A phenylalanine on the edge of a beta sheet marks the middle of this site on the allosteric (dimerisation) domain of a Mycobacteriales protein of the 2-isopropylmalate synthase (LeuA) type. Its backbone is available to pair with another strand, and the start of a helix lies nearby.

The target sequence is: MHSSTTIPPRTDPFTDRFGVPLPRGLREEAGEMSWTSFCQTYERHAGSLRLGQWSENDGIYQATLAIGERIESSTAAACGPMAALTAMLSERGIRMETLSFHQLRDGDQTFTFVRGTNGASTAWAMGRAHDAIASSLRAVTACANRLAC

The starting design, a 73-residue minibinder, is: MIREKDSVEITENGDLTVYFEDPYRYYSKEQLEEIEREVKKLLRKLMKERPDLRSLHDDLQFLFRRFRRRLRR

The predicted pose of the binder on its target:
């Protein structure tokens, strides 16, 4: 070793990268995980649910949902986009209810963190996109996949 | 009104935190109604400068309505 040991920083990878803290529960759970590991843990879409096309017209939302090998069109009337996706998932037996919501912008990207429940467990998830709506929907989708595991 | 461990924060650059460890355990229906009213007031002011936050306003209304509905059961 060519240098003495230094005390490593005790900040989470998001705080190190963006200079603002993660929500307390997520910060405690993630610990000192690398940014790459953080994204693979919280942002990934490894589960069976994928969200495809999304559109809105006057409070009526349309989406393409892939659930395993099935691809389905869904329509919902709702007060907002997360409410719409929640309803679409509920119609298909996929329970995801948002308990916590955190959204911030960094340059051209919007990051959304949700903590959700299916009634039996809780999970954190992250989504990002240029668009705030897409960021939120990606977070909800990722959370639903994590809750299914 | 809000527990030390929970957060509802809106910054000048439009960053938002709504964090509840367990809203159904620690808050009454009346307390959640008051928090929702305060959040709506702040978001209305912010939306005058940031109209792109309309969808966030709509989704936060949904979140608080769900909390209140759960407490009735």

Every structure and effect described here is computed by a predictive model, not measured. Each design is compared with the baseline, the best design up to that point.

At the start, the binder's second strand pairs with the target's edge strand, with backbone hydrogen bonds from V18 to target F101 and from L16 to target Q103. The binder's second helix lies alongside. Its S55, D59 and F62 gather around target residues C79 to A83, while its L63, R66, F67 and R70 follow target E97 to L99.

The substitution D52W, early in the binder's second helix, leaves predicted affinity about the same. The aspartate only grazes target R105, whereas the tryptophan rests against it. Aromatic rings are often good partners for arginine, but this added contact brings no clear benefit, and the starting design remains the baseline.

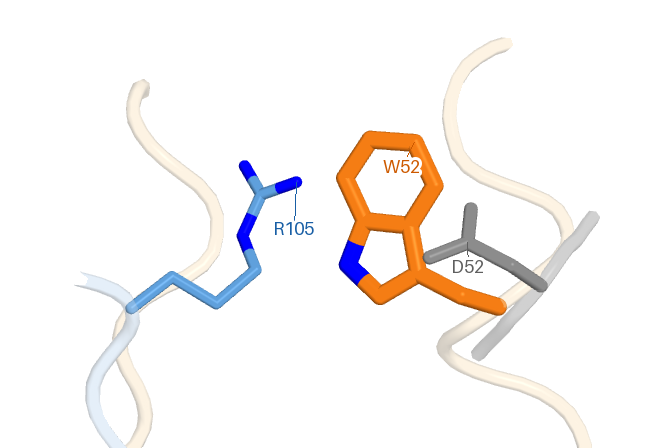
D52W beside target R105, with the old side chain in gray, the new one in orange and the target in blue. Throughout, dashed lines are the polar contacts of just the one model drawn; the text counts only contacts that most of the models share.

Together, R50D, S55F and F67Y are predicted to diminish binding. In the baseline, the binder's loop residue R50 lies near the like-charged target R105, S55 sits against target P81 and I133, and F67 covers target L99. The new design cannot be placed with confidence. Phenylalanine may be too bulky for position 55, but its effect cannot be separated from the others.

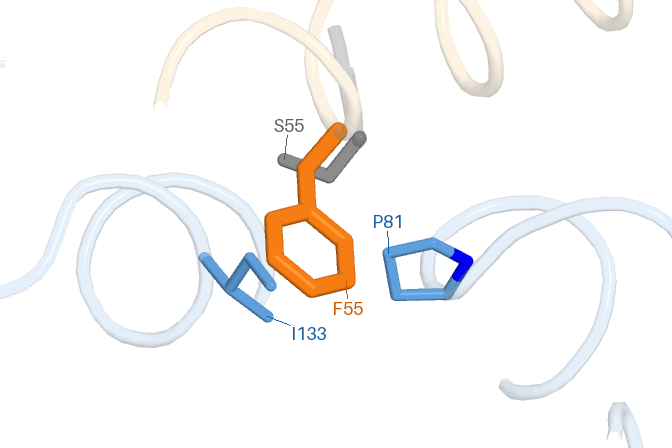
S55F with target P81 and I133.

With R50H alone, predicted affinity is lower. Replacing arginine with a mostly neutral histidine should ease any repulsion from target R105, yet the binder's position becomes uncertain. The contacts do not explain this result, and R50 stays.

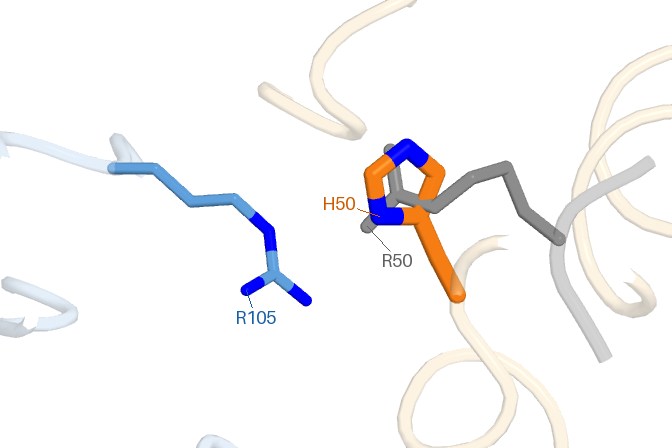
R50H next to target R105.

The design combining N13G, Y19D and F62W is predicted to boost binding. Binder loop position 13 only brushes target R105, before and after. On the pairing strand, Y19 lies against target S100 and W124, while its replacement D19 forms a hydrogen bond with S100. On the helix, W62 keeps the phenylalanine's contacts with target C79 and A83 and extends to T86. A backbone hydrogen bond from binder K5 to target R24 is lost. The broader ring and the new polar contact are both plausible sources of the gain, though neither is tested alone. All three substitutions enter the baseline.

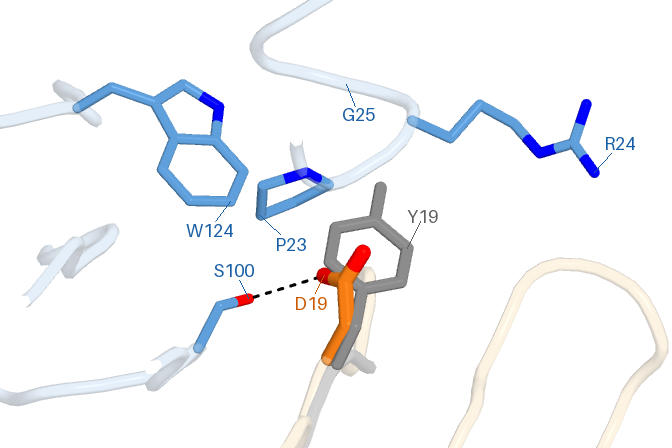
Y19D with target S100, W124 and P23 to G25.

When D15L, D59M and F67M are made together, the modelled interface deteriorates sharply. In the baseline, D15 lies against target L104 and F67 against target L99. D59 nestles against target G80, P81 and M82 and forms hydrogen bonds with the backbone of M82 and A83. The first turn of a helix has unpaired backbone NH groups that suit a carboxylate, and methionine is a poor partner for them. That loss could contribute, although this design yields no reliable complex to inspect.

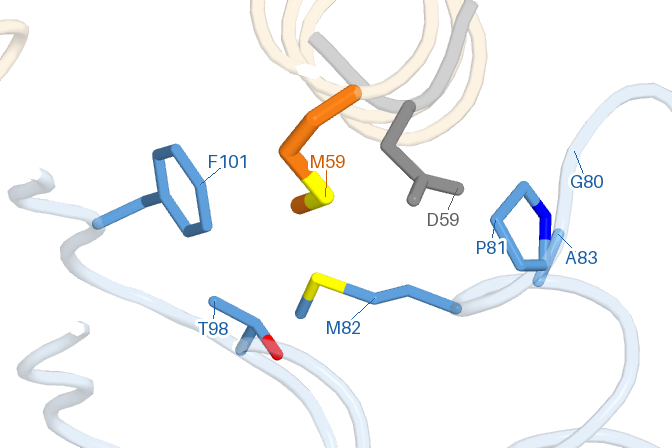
D59M with target G80 to A83, T98 and F101.

R50Y is expected to hurt binding. The tyrosine removes the positive charge beside target R105 but makes only glancing contact with it. As with histidine, relieving an apparent charge conflict does not pay, which suggests that the arginine contributes something a simple reading of charges misses.

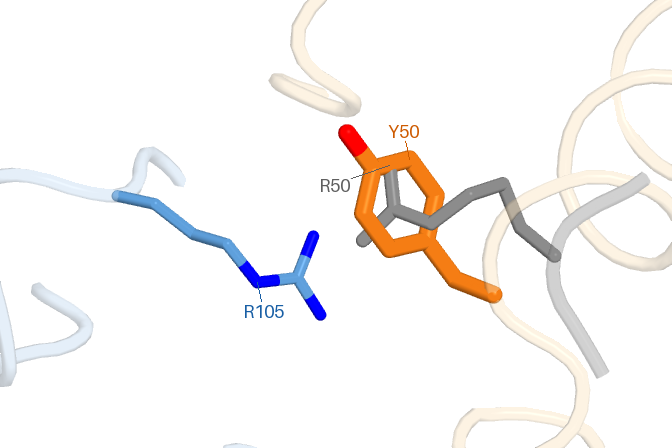
R50Y alongside target R105.

V18I, on the pairing strand, makes little difference to predicted affinity. Valine and isoleucine both maintain the backbone pairing with target F101. Both are branched at the beta carbon and favor strands, so the extra carbon probably leaves the job of this position unchanged. The baseline keeps valine.

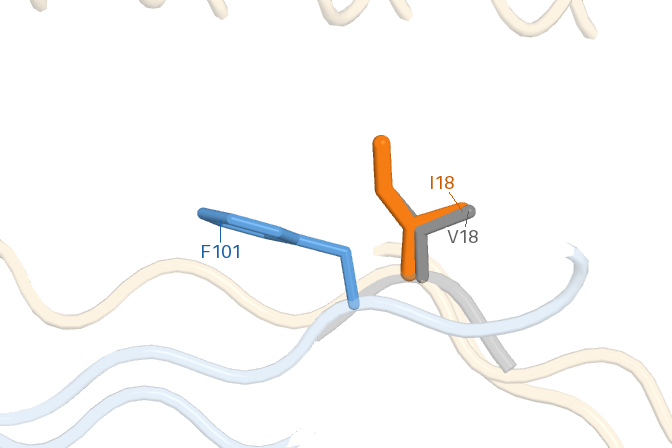
V18I opposite target F101.

For the design carrying L16Q, R50D and F67W, predicted affinity is much lower. No dependable binding arrangement emerges. Baseline L16 rests on target F101, and glutamine would bring a polar amide to that nonpolar contact. The charge reversal near target R105 and the larger ring at target L99 may also share the blame.

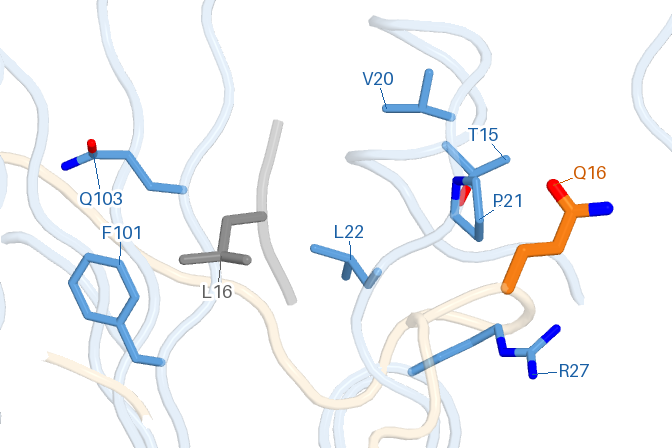
L16Q, overlaid on the earlier design's pose, with target residues including F101, Q103 and V20 to L22.

S55I is predicted to diminish binding. Isoleucine meets the same target residues as serine, P81 and I133, so its greater bulk gains no new partner. This helix position may simply favor a small side chain, a reading consistent with the earlier design containing S55F.

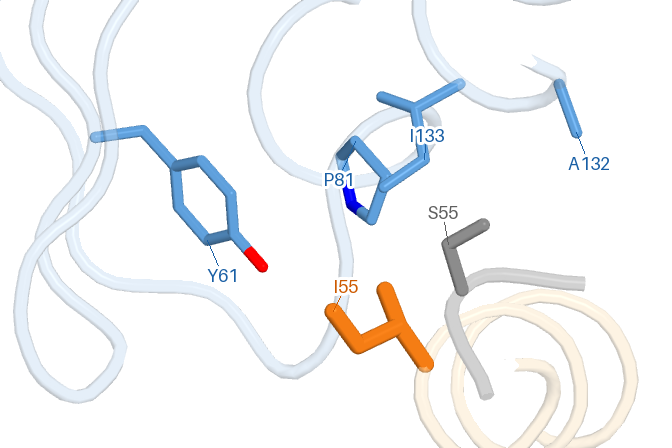
S55I among target Y61, P81, A132 and I133.

The combination of L16A, E21Q and R66V is expected to hurt binding severely. In the baseline, L16 contacts target F101, the backbone of loop residue E21 bonds to target R115, and R66 forms a salt bridge with target E97. Alanine would shrink the nonpolar contact, and valine cannot form the salt bridge. Either could matter, but the new complex is too uncertain to show which.

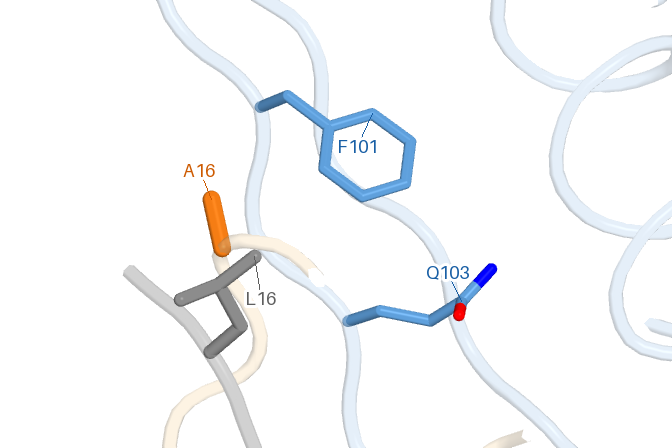
L16A with target F101 and Q103.

With L56A, in the second helix, the modelled interface improves greatly. The baseline leucine makes only marginal contact with target F101 and Q103, and the alanine just brushes Q103, so no new contact explains the gain. One possibility is that a small, helix-favoring residue lets the neighboring side chains settle more comfortably against the target. A56 joins the baseline.

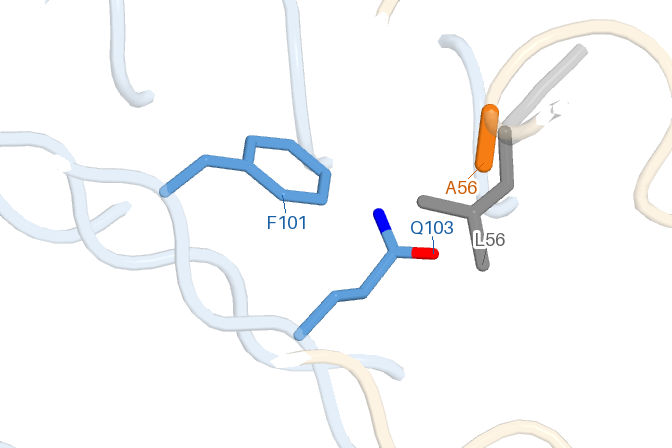
L56A near target F101 and Q103.

Predicted affinity is far lower with I2H, F20V and L42E, and the binder has no well-defined placement. Neither I2, near the binder's N terminus, nor L42, in its first helix, has a persistent target contact in the baseline. Loop residue F20 bonds to target S100 and R115 through its backbone, which valine also possesses. The damage may therefore be indirect, arising from the loss of hydrophobic side chains that support the binder's own fold.

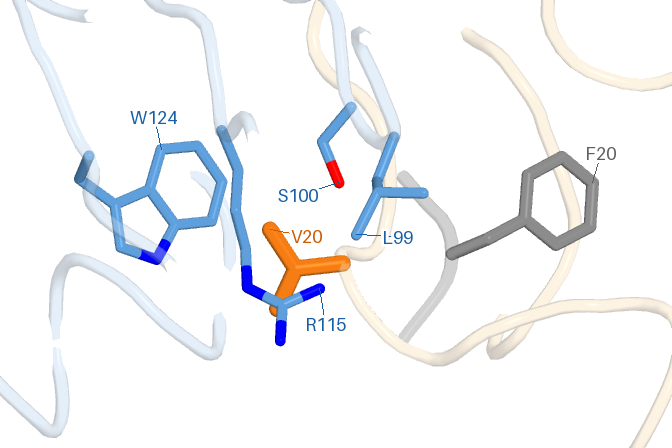
F20V, overlaid on the earlier design's pose, with target L99, S100, R115 and W124.

E9Y, D59A and W62R together are predicted to diminish binding greatly. A59 touches target M82 and F101 but cannot make the aspartate's hydrogen bonds. R62 retains contact with target A83 and T86 while losing C79 and M82, and Y9, on the binder's first strand, only skims target V20 and H102. The binder also shifts, giving up backbone hydrogen bonds to target H102 and R115. New contacts, including a salt bridge from binder R54 to target E56, evidently do not compensate.

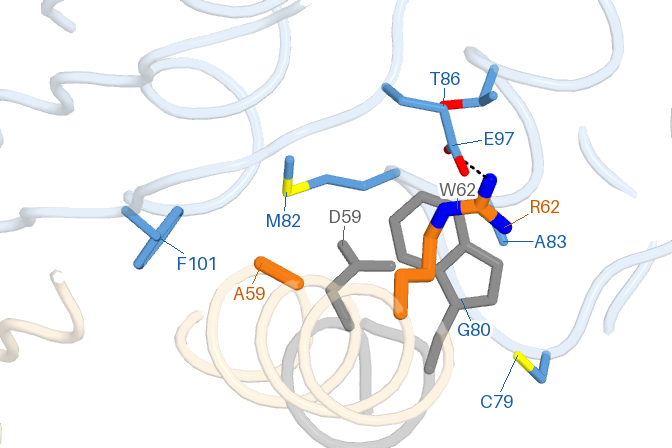
W62R and D59A with target residues including C79, M82, A83, T86 and F101.

On its own, D59N gives a much lower predicted affinity. Asparagine has nearly the shape of aspartate, but it is neutral and replaces an accepting oxygen with a donating NH2 group. It keeps the hydrogen bond to the backbone of target M82 while losing the bond to A83 and the contacts with G80 and P81. Binder S55 also parts from target P81, and binder L60 from target F101, although D15 gains a bond to the backbone of target R105. This isolated change suggests that the start of the target helix needs the carboxylate itself, which also fits the designs containing D59M and D59A.

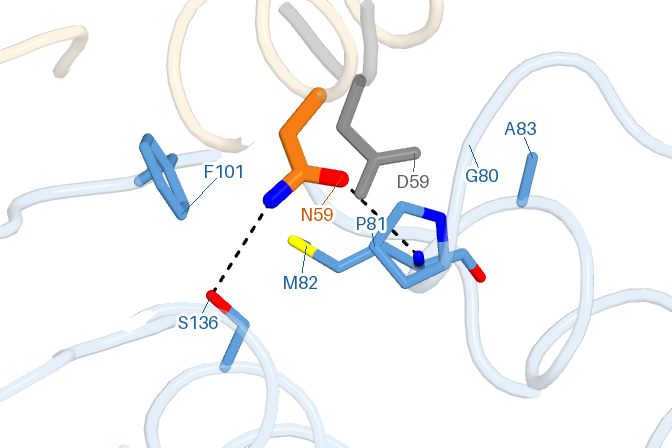
D59N with target G80 to A83, F101 and S136.

L16I is expected to help binding. Like leucine, isoleucine leans on target F101 and makes backbone hydrogen bonds with target H102 and Q103, so the contacts alone do not distinguish them. Its beta branching may steady the pairing strand while preserving the nonpolar bulk that glutamine and alanine lack. I16 is carried into the baseline.

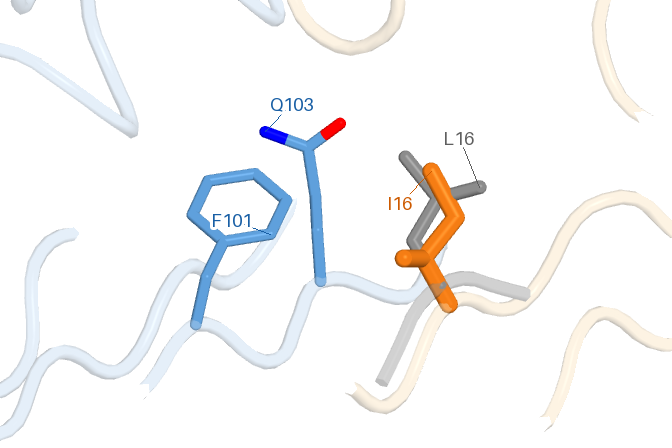
L16I beside target F101 and Q103.

With I2L, R50Y and R66I, predicted affinity is essentially unchanged. Position 2 still has no lasting contact with the target, Y50 lacks the arginine's contact with target R105, and I66 gives up the salt bridge to target E97 and a hydrogen bond to the backbone of T98. Elsewhere, binder T17 settles against target H102, and binder P23 and Y24 against target L99. These gains may offset the losses, so neither arginine appears indispensable in every setting. The substitutions are not kept.

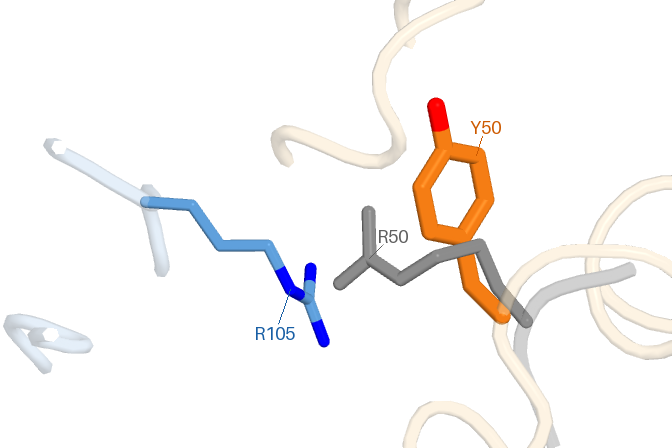
R50Y shown with target R105.

The best design overall carries N13G, L16I, Y19D, L56A and F62W. Its interface is modelled with confidence, and its predicted affinity is much higher than that of the starting design.

Its sequence is: MIREKDSVEITEGGDITVDFEDPYRYYSKEQLEEIEREVKKLLRKLMKERPDLRSAHDDLQWLFRRFRRRLRR

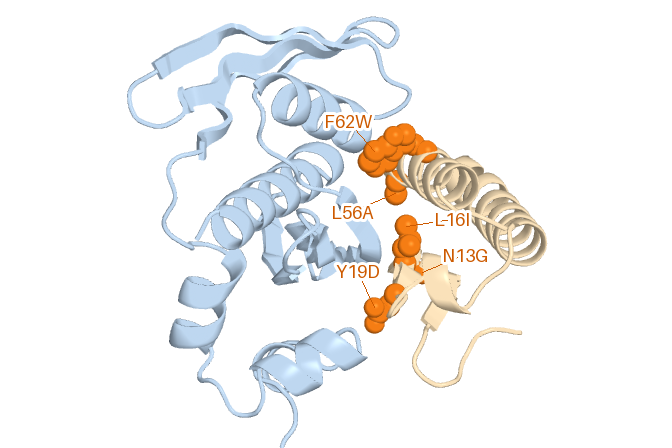
The whole complex, with the target in pale blue, the binder in pale orange and side chains that differ from the start as orange spheres.

For this target, the predictions favor a binder that pairs a strand with target F101 to Q103 and presents an aspartate to the backbone of target M82 and A83. That aspartate, binder D59, is the clearest requirement, since even asparagine is a poor replacement. On the binder strand, position 16 does best with a branched hydrophobic side chain against target F101, isoleucine ahead of leucine, and position 18 accepts valine or isoleucine. On the binder helix, small residues are favored at 55 and 56, with serine and alanine the best of those tried.

Binder W62 across target C79, A83 and T86, and binder D19 at target S100, are supported only as part of a group with G13. Nonpolar binder residues at 60, 63 and 67 cover target F101, T98 and L99, and binder R66 and R70 pair with target E97, though their separate contributions are untested. The predictions argue against removing the carboxylate at 59, adding bulk at 55 or 56, or replacing R50 merely because it lies near a like charge. More tentatively, they discourage small or polar residues at 16 and the loss of hydrophobic side chains that may hold the binder's fold together.